How does an antibody grip a surface where acidic, basic and greasy side chains lie close together? That is the problem posed by this site on a transglycosylase SLT domain-containing protein from Gammaproteobacteria, formed by helices and their adjoining loops. Covering nonpolar groups generally helps, but polar groups stripped of water need new partners.

The target sequence is: MIDLPPNALIERAVEPEMLSKCIDFASKRFDVNKIVIRAIVNVEGGKIGTISKNSNGSYDLGVMQINTIHLKDIRKKYPRVGWRELAFNPCINIAVGTSILSERISESPNYWLGVGSYHSKTPKYRNRYLGKVKKAVATLIAGR

The starting antibody Fv is: VH: QVQLQESGPGLVKPSQTLSLTCSFSGFSLSNFSYKVGWIRQPSGKGLEWLAYIYSFDDATYNPSLKSRLTISKDTSKNQVSLKITSVTAADTAVYFCARGYVHYFDYWGQGTLVTVSS VL: DIQMTQSTSSLSASVGDRVTITCRASQRIKNRLAWYQQKPGKAVKLLIYYASRLQSGVPSRFSGSGSGTDYTLTISSLQQEDFATYFCQQGLNRLYTFGQGTKLEIK

Predicted starting complex, target first:
């Protein structure tokens, strides 16, 4: 359970070099392509300190907009990781988000269904999200 | 239809370099979700993973063999190649290439036998 | 690093039998566990991925279960075509290892 967000609207972008290091670590640790992680970071639009309230009372936290519904499971795996670390530590956020993503991809016979399931297992929302991620991937490849 | 086919020399002399090629169809390495890997099986023994390669990542090698292995790809030809240097009789095996997805290999070639003998 | 052990190297069974093959990992592998079937002269066939998910085209008599370090493959009613060697494989950390295999033979 999360109380009201800390008072500051203190959101800041992750420094590009720090973001790359966080993504590289998570990519290697969880065997997820770093271009896909970067695409999800771009689609989620979160920053250090971003806390977004959902209509069901949950919150999306930090760089990868990790939903607080995952907090119980996250604490079982990582007892020292709470909502504060997810909101304000970009490498912890990206590592945990990539761990969730890895699980969705690993449990699915279709990579892109797995990626879409990071956002939602509901087909309508999953497929809409996937469209955004695929577009972001295409943009990242073109910019290389 | 996903298909993979190995090709190799059949016979290689000790101390030489073994070169293998995997030709595949029905998918492309330009798709981020797939990798191509090599697995071998000595006669009557188990499977040993050797290496795999993605389109956009560095190759990954079995640490026990890494110093002797090189995997490379030609995405435009749908081919992946493996080289094993300084071969011995212990390298005699059936060599498989396979398409990888995340933690498993979902489609395999028929395998090609390579014998290391004088 | 992660060793996969199939404690039974050979099993004898009859058509119609329920067969269970076990696999143990030397550490927890988060269900990154696959089961394969190998027959002489045939390509290796993926049966189960993510410990319990059935690969497309595999008969429903095959199922996988387990978690942590202990995993099983079950064939609910053995058919003539199921006599083969079965391998488990872990893929937790980009480095893959296989169990030694379990040969399923006709009784």
């Amino acid at each position: 359970m999360i109380d009201l967000p800390p008072n500051a609207l203190i959101e800041r972008a992750v420094e590009p070099e720090m973001l790359s290091k966080c993504i590289d670590f998570a990519s290697k640790r969880f065997d997820v392509n770093k271009i896909v992680i970067r695409a999800i970071v771009n689609v989620e639009g979160g920053k250090i300190g971003t806390i977004s309230k959902n209509s069901n009372g949950s919150y999306d936290l930090g760089v990868m907009q990790i939903n607080t519904i995952h907090l119980k499971d996250i604490r079982k795996k990582y007892p020292r990781v709470g909502w504060r670390e997810l909101a304000f530590n970009p490498c912890i956020n990206i590592a945990v988000g990539t761990s969730i993503l890895s699980e969705r991809i690993s449990e699915s016979p279709n990579y892109w269904l797995g990626v879409g399931s990071y956002h939602s297992k509901t087909p309508k929302y999953r497929n809409r999200y996937l469209g955004k991620v695929k577009k972001a991937v295409a943009t990242l490849i073109a910019g290389r | 239809q996903v298909q993979l086919q190995e090709s190799g020399p059949g016979l290689v002399k000790p101390s030489q370099t073994l070169s293998l090629t995997c030709s595949f169809s029905g998918f492309s390495l330009s798709n981020f979700s797939y990798k191509v890997g090599w697995i071998r099986q000595p006669s009557g023994k188990g499977l040993e993973w050797l290496a795999y390669i993605y389109s956009f990542d560095d190759a990954t090698y079995n640490p026990s063999l890494k110093s002797r292995l090189t995997i490379s790809k030609d995405t435009s030809k749908n081919q992946v190649s493996l080289k094993i240097t300084s071969v011995t009789a212990a390298d005699t095996a059936v060599y498989f290439c396979a398409r990888g997805y995340v933690h498993y290999f979902d489609y395999w070639g028929q395998g090609t036998l390579v014998t290391v003998s004088s | 690093d992660i060793q996969m052990t199939q404690s039974t190297s050979s099993l004898s069974a009859s058509v119609g039998d329920r067969v269970t093959i076990t696999c143990r990992a030397s550490q927890r592998i988060k269900n990154r566990l696959a089961w394969y079937q190998q027959k002489p002269g045939k390509a290796v066939k993926l049966l189960i991925y993510y410990a319990s998910r059935l690969q497309s085209g595999v008969p429903s008599r095959f199922s996988g279960s387990g978690s942590g370090t202990d995993y099983t493959l079950t064939i609910s009613s053995l058919q003539q075509e199921d006599f083969a060697t079965y391998f488990c494989q872990q893929g937790l950390n980009r480095l893959y290892t296989f169990g030694q295999g379990t040969k399923l033979e006709i009784k």

Numbering is sequential along each chain, rather than following an antibody scheme. All structures and outcomes here are computed predictions, and none has been checked by experiment. Each design is made from, and compared with, the baseline, meaning the best variant so far.

Light-chain R32 in CDR-L1 hydrogen-bonds to target S102 and forms a salt bridge with E103, while light-chain Y96 in CDR-L3 grazes target D31. How do R32F and Y96F together alter the interaction?

The predicted interaction is greatly diminished, and no reliable bound arrangement emerges. Phenylalanine cannot replace arginine's polar bonds, a plausible cause, although the two substitutions are not separated.

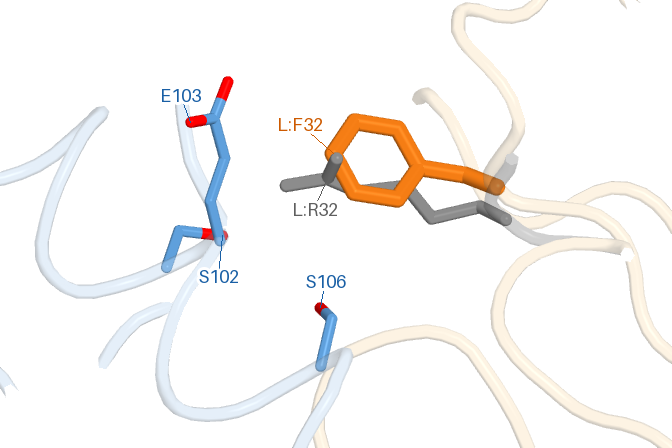
Light-chain R32F near target S102, E103 and S106, with the old side chain gray, the new one orange and target residues blue. The close-ups each come from a single predicted structure, whose polar contacts are dashed; the discussion ignores those that don't recur across predictions.

Light-chain Y50 in CDR-L2 hydrogen-bonds to target E103 and lies against E103, S106 and E107. What does Y50E do to binding?

It severely impairs predicted binding, leaving the antibody's placement uncertain. The likely trouble is that an acid replaces an aromatic ring beside two target glutamates.

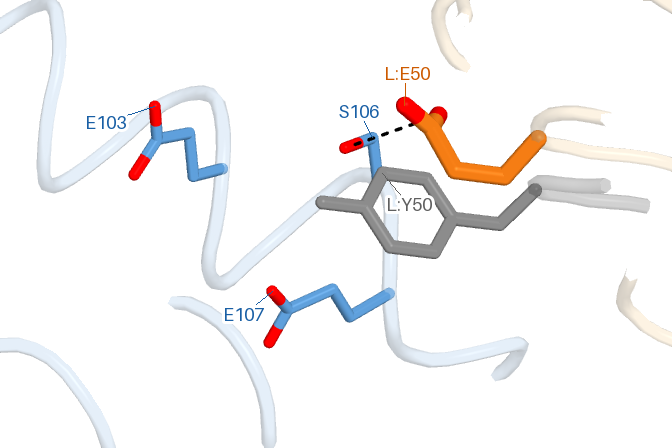
Light-chain Y50E with target E103, S106 and E107.

In CDR-H1, heavy-chain F32 rests on target I35, V36, V137 and I141, and heavy-chain S33 on target Y111. Is a design with F32P and S33N expected to keep, gain or lose binding?

It is expected to gain a great deal, and becomes the baseline. The proline meets target V36 and W112, and its backbone hydrogen-bonds to target N33. The asparagine contacts target Y111 and W112. Heavy-chain Y54 and D57 also gain hydrogen bonds to target D31 and S27, respectively. Proline's rigidity may settle the loop favorably, but neither substitution can be credited alone.

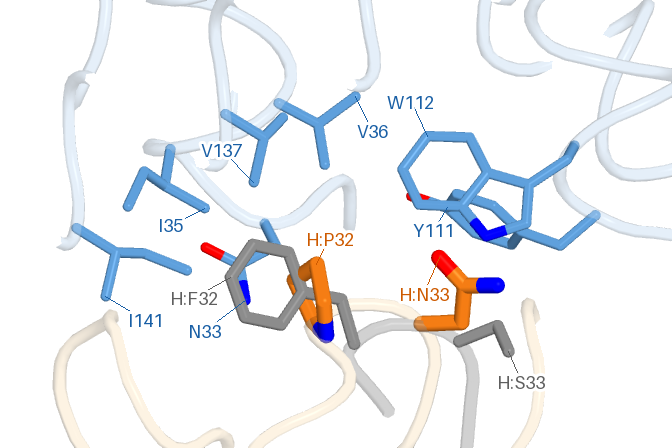
Heavy-chain F32P and S33N with target N33, I35, V36, Y111, W112, V137 and I141.

Light-chain K30 in CDR-L1 only brushes target Y78. If K30N were the only difference from the baseline, would binding remain the same?

No, it is predicted to increase, and K30N is carried forward. The asparagine hydrogen-bonds to target E103, so a short polar group probably earns more here than a long, loosely engaged lysine.

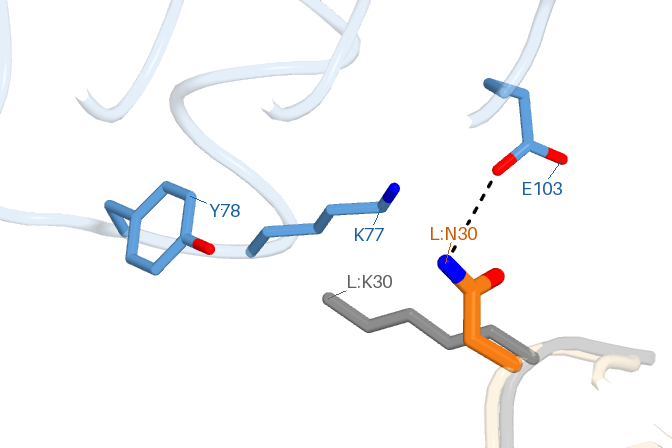
Light-chain K30N with target K77, Y78 and E103.

Heavy-chain D58 in CDR-H2 forms a salt bridge with target K34. Light-chain R94 in CDR-L3 forms one with target D31, hydrogen-bonds to S27 and the V32 backbone, and leans on K28. Which direction does binding move with D58K and R94W?

Sharply downward in the prediction, with no dependable bound structure. Neither replacement can preserve the original salt bridge, and either could be responsible.

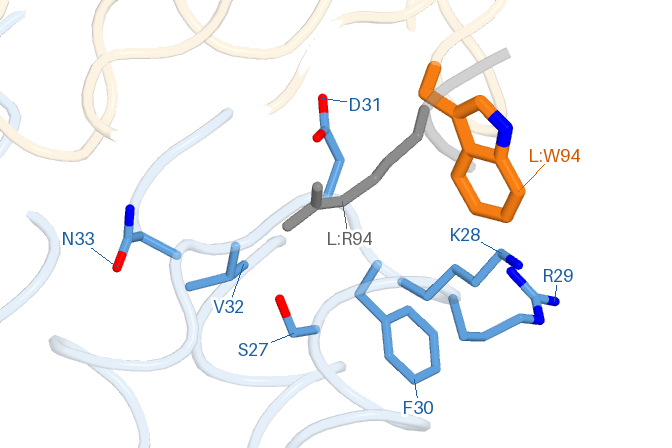
Light-chain R94W with target residues S27 through N33.

Heavy-chain F56 in CDR-H2 sits against target I35 and I141. How does F56D alter the interaction?

The modelled interaction is diminished. The aspartate merely skims target N33, K34, I35 and R144, and neighboring hydrogen bonds to target N33 and S27 disappear. A small charged group presumably covers the isoleucines poorly.

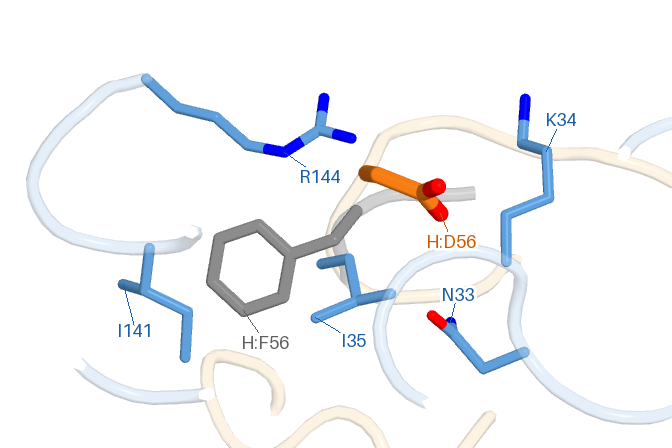
Heavy-chain F56D with target N33, K34, I35, I141 and R144.

Heavy-chain N33 contacts target Y111 and W112, while heavy-chain Y54 in CDR-H2 hydrogen-bonds to target D31 and touches target N33. What do heavy-chain N33V and Y54V do to binding?

They enhance predicted binding, and both join the baseline. Heavy-chain V33 keeps the same aromatic partners, heavy-chain V54 hardly reaches target N33, and heavy-chain D58 gains a salt bridge with target K28. Valine may suit the aromatic rings better than asparagine does, though each substitution's share is unknown.

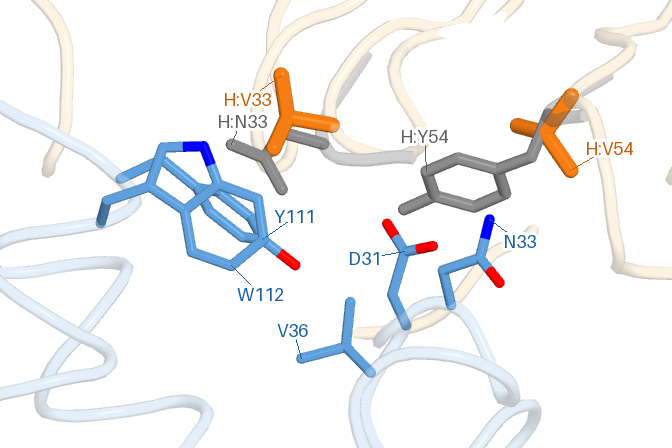
Heavy-chain N33V and Y54V with target D31, N33, V36, Y111 and W112.

Heavy-chain V54 makes only glancing contact with target N33. Is the V54F design expected to keep, gain or lose binding?

It is expected to lose binding. The ring does settle against target N33, but heavy-chain S55 trades its backbone hydrogen bond to that residue for another hydrogen bond, and heavy-chain D57 lets go of target S27 and N33. Extra bulk may disturb the rest of the loop.

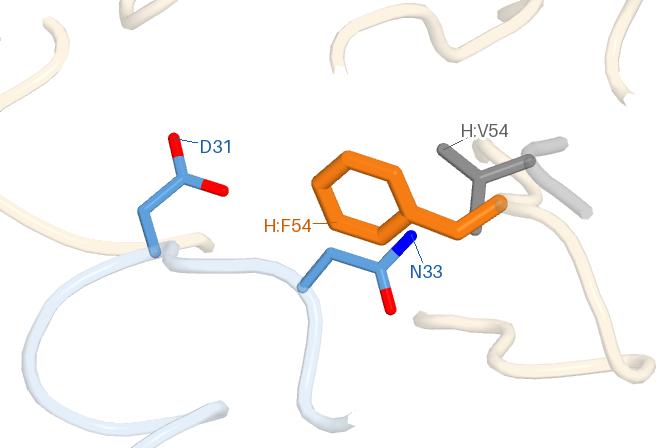
Heavy-chain V54F with target D31 and N33.

In CDR-H2, heavy-chain S55 makes a backbone hydrogen bond to target N33, and heavy-chain D58 pairs with target K28. If S55I and D58I were the only differences, would binding remain the same?

No, it is predicted to fall steeply. Heavy-chain I55 reaches target I141, but heavy-chain I58 scarcely meets target K34, and heavy-chain D57 loses its bond to target S27. The new nonpolar contacts apparently cannot repay the lost polar ones.

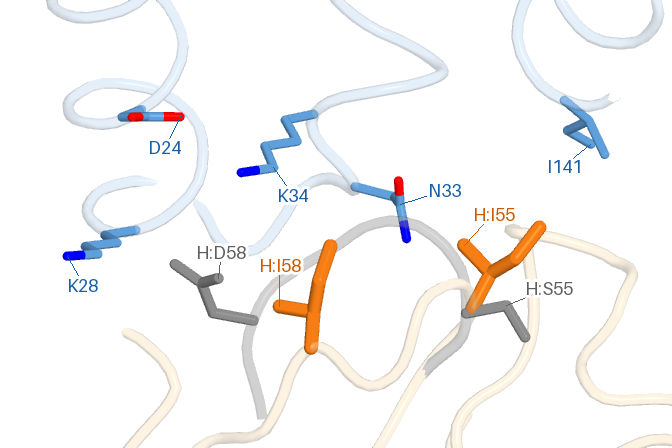
Heavy-chain S55I and D58I with target D24, K28, N33, K34 and I141.

Heavy-chain F56 now lies against target I35, I141 and R144, while light-chain R32 holds target S102 and E103. Which direction does binding move with F56E and R32W?

Far downward, as computed. The glutamate hydrogen-bonds to target N33 and contacts K34 and I35, but leaves I141. The tryptophan hydrogen-bonds to target E103 without offering a countercharge. Lost nonpolar cover and lost charge pairing may both contribute.

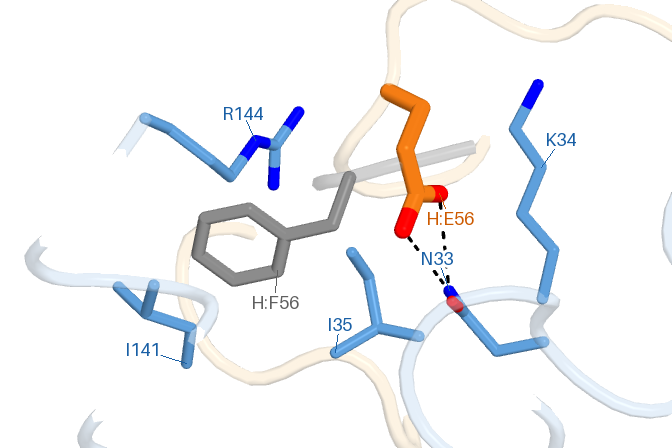
Heavy-chain F56E with target N33, K34, I35, I141 and R144.

Light-chain R94 hydrogen-bonds to the side chain and backbone of target S27, lies along K28 and D31, and forms a salt bridge with D31. How does R94Y alter the interaction?

The predicted interaction is greatly diminished. Tyrosine retains only the contact with target K28, and heavy-chain D57 also loses its bond to target S27. A neutral ring seems unable to reproduce arginine's charge and spread of hydrogen-bond donors.

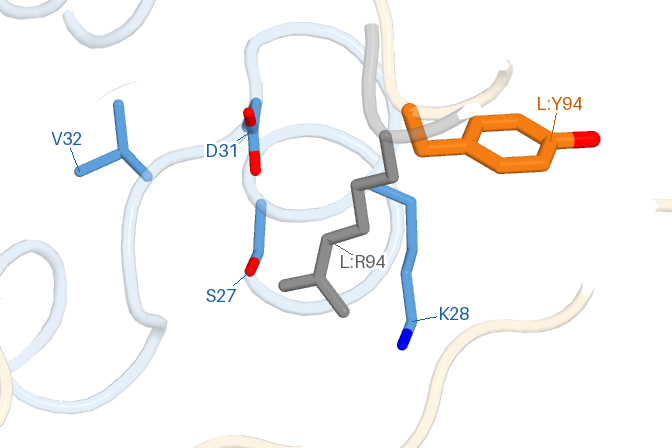
Light-chain R94Y with target S27, K28, D31 and V32.

What does light-chain R94L, replacing the same arginine beside target S27, K28 and D31, do to binding?

It severely impairs modelled binding. Leucine still fits against target K28 and D31 but makes no polar bonds, which suggests that filling the space is not enough. Heavy-chain D57 gains a salt bridge with target K34, while heavy-chain D58 loses its bridge to target K28.

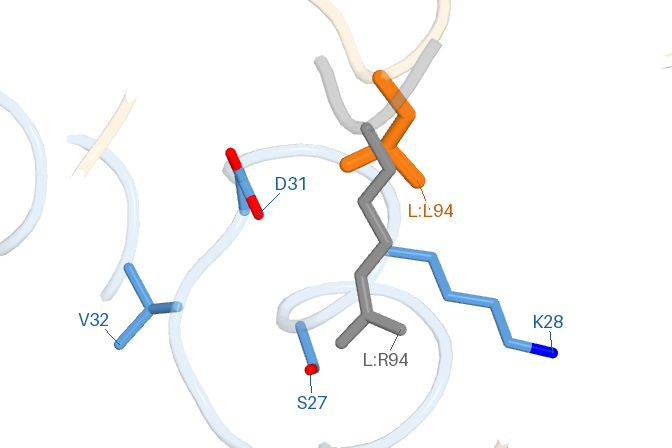
Light-chain R94L with target S27, K28, D31 and V32.

Heavy-chain P32 touches target I35 and bonds through its backbone to target N33. Heavy-chain Y101 in CDR-H3 rests on target Y111 and hydrogen-bonds to its backbone. Is a design with P32M and Y101W expected to keep, gain or lose binding?

It is expected to lose binding. Methionine spreads over target N33, V36, W112 and V137, and tryptophan shifts to target S108, P109 and N110. Both hydrogen bonds vanish, as does the salt bridge to target K28, which may outweigh the broader contact.

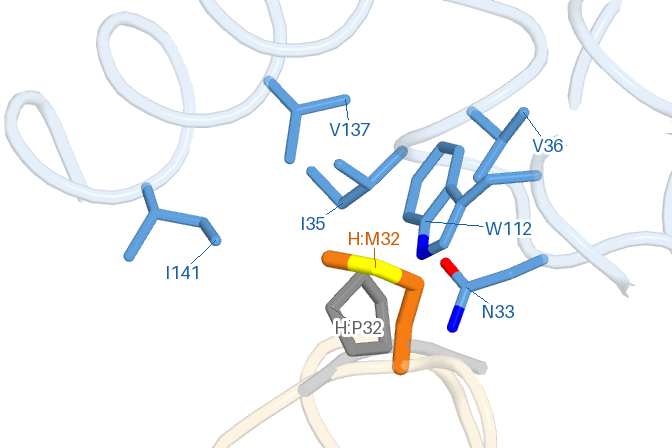
Heavy-chain P32M with target N33, I35, V36, W112, V137 and I141.

Light-chain R32 and R94 form salt bridges with target E103 and D31, respectively. If R32S and R94P were the only differences, would binding remain the same?

No, it is predicted to decrease. Serine finds no lasting partner, and proline simply sits against target R29 and D31. The missing salt bridges probably matter, but the contacts do not explain why this pair costs less than R94Y or R94L alone.

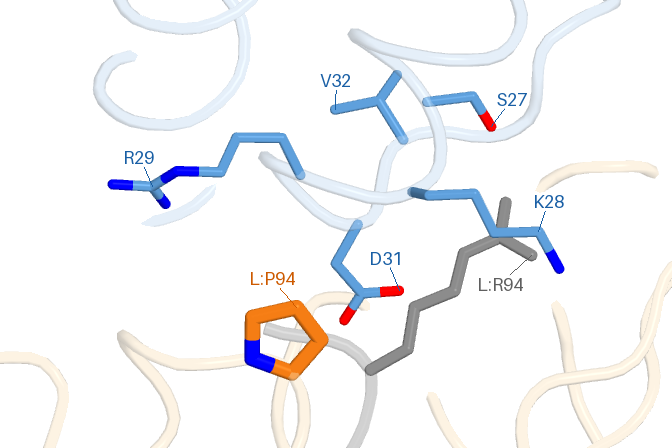
Light-chain R94P with target S27, K28, R29, D31 and V32.

Heavy-chain S55 bonds through its backbone to target N33, and light-chain Y50 engages target E103, S106 and E107. Which direction does binding move with S55H and Y50L?

Steeply downward in the model. Histidine preserves the backbone bond, whereas leucine loses target E103 and only grazes S106 and E107. Removing the tyrosine looks the likelier cause, though this design does not isolate it.

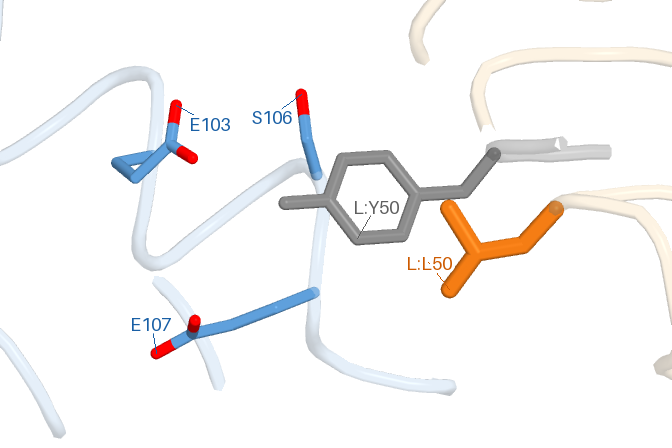
Light-chain Y50L with target E103, S106 and E107.

Heavy-chain F56 covers target I35, I141 and R144, and light-chain Y50 covers target E103, S106 and E107. How do F56E and Y50G alter the interaction?

The computed interaction is greatly diminished. Glutamate lies against target K34 and I35, while glycine makes no consistent contact. Losing an aromatic ring from two separate patches is the probable reason.

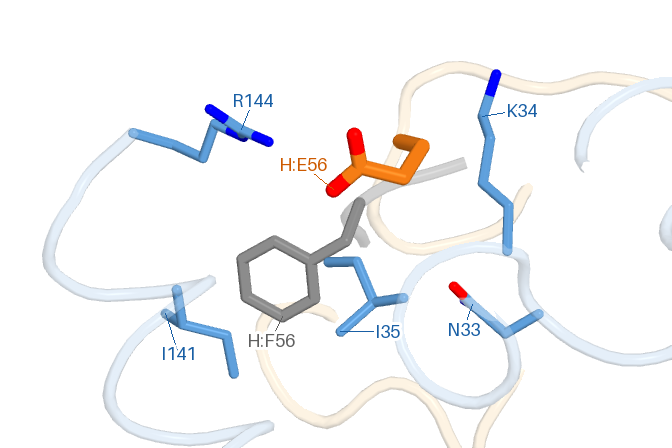
Heavy-chain F56E with target N33, K34, I35, I141 and R144.

Light-chain R94 bonds to target S27 and D31 and leans on K28. What does R94T do to binding?

It impairs predicted binding. Threonine stays against target K28 and D31 but reproduces none of the arginine's polar bonds, the likely cost. Its contacts resemble leucine's, leaving its milder penalty unexplained.

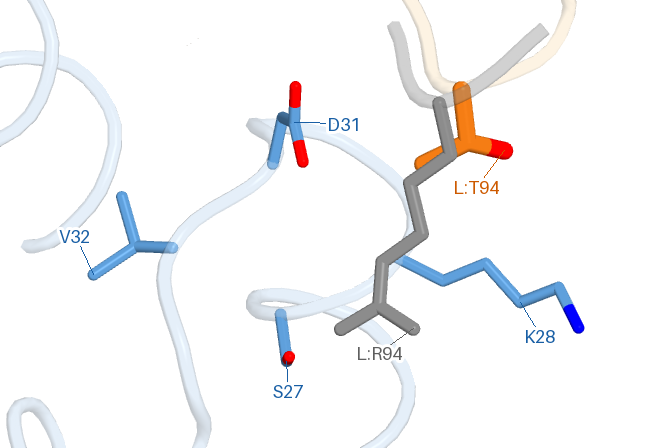
Light-chain R94T with target S27, K28, D31 and V32.

Which design comes out best overall?

It is the one carrying heavy-chain F32P, S33V (by way of asparagine) and Y54V, with light-chain K30N. Its interface is confidently modelled, and it is predicted to bind far better than the start.

Its sequence is: VH: QVQLQESGPGLVKPSQTLSLTCSFSGFSLSNPVYKVGWIRQPSGKGLEWLAYIVSFDDATYNPSLKSRLTISKDTSKNQVSLKITSVTAADTAVYFCARGYVHYFDYWGQGTLVTVSS VL: DIQMTQSTSSLSASVGDRVTITCRASQRINNRLAWYQQKPGKAVKLLIYYASRLQSGVPSRFSGSGSGTDYTLTISSLQQEDFATYFCQQGLNRLYTFGQGTKLEIK

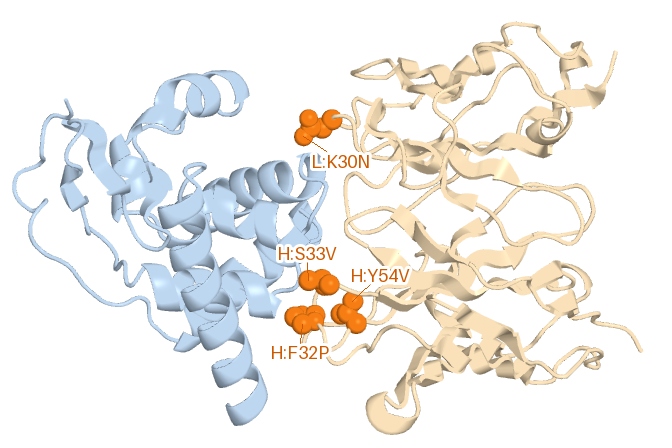
The whole final complex, with the target pale blue, the binder pale orange and side chains that differ from the start as orange spheres.

What does this target want from a binder?

The predictions favor positive charges and hydrogen-bond donors facing its acids. Light-chain R94 serves target D31 and S27, and every lone replacement tried there fares worse. Light-chain Y50 supplies a ring and a hydroxyl along target E103, S106 and E107. Light-chain R32 pairs with target E103, though its importance is inferred only from paired substitutions. At light-chain position 30, asparagine is preferred to lysine.

In the heavy chain, the predictions favor proline at 32, valine at 33 against target Y111 and W112, and valine over phenylalanine at 54; the first two enter only alongside other substitutions. They also favor the ring of heavy-chain F56 over target I35 and I141. The best design keeps heavy-chain S55, D57 and D58 bonded to target N33, S27 and K28, respectively, and heavy-chain Y101 bonded to the target Y111 backbone.

They disfavor acids at light-chain 50 or heavy-chain 56, and generally disfavor giving up the arginines' salt bridges or the loops' backbone hydrogen bonds merely to add nonpolar contact.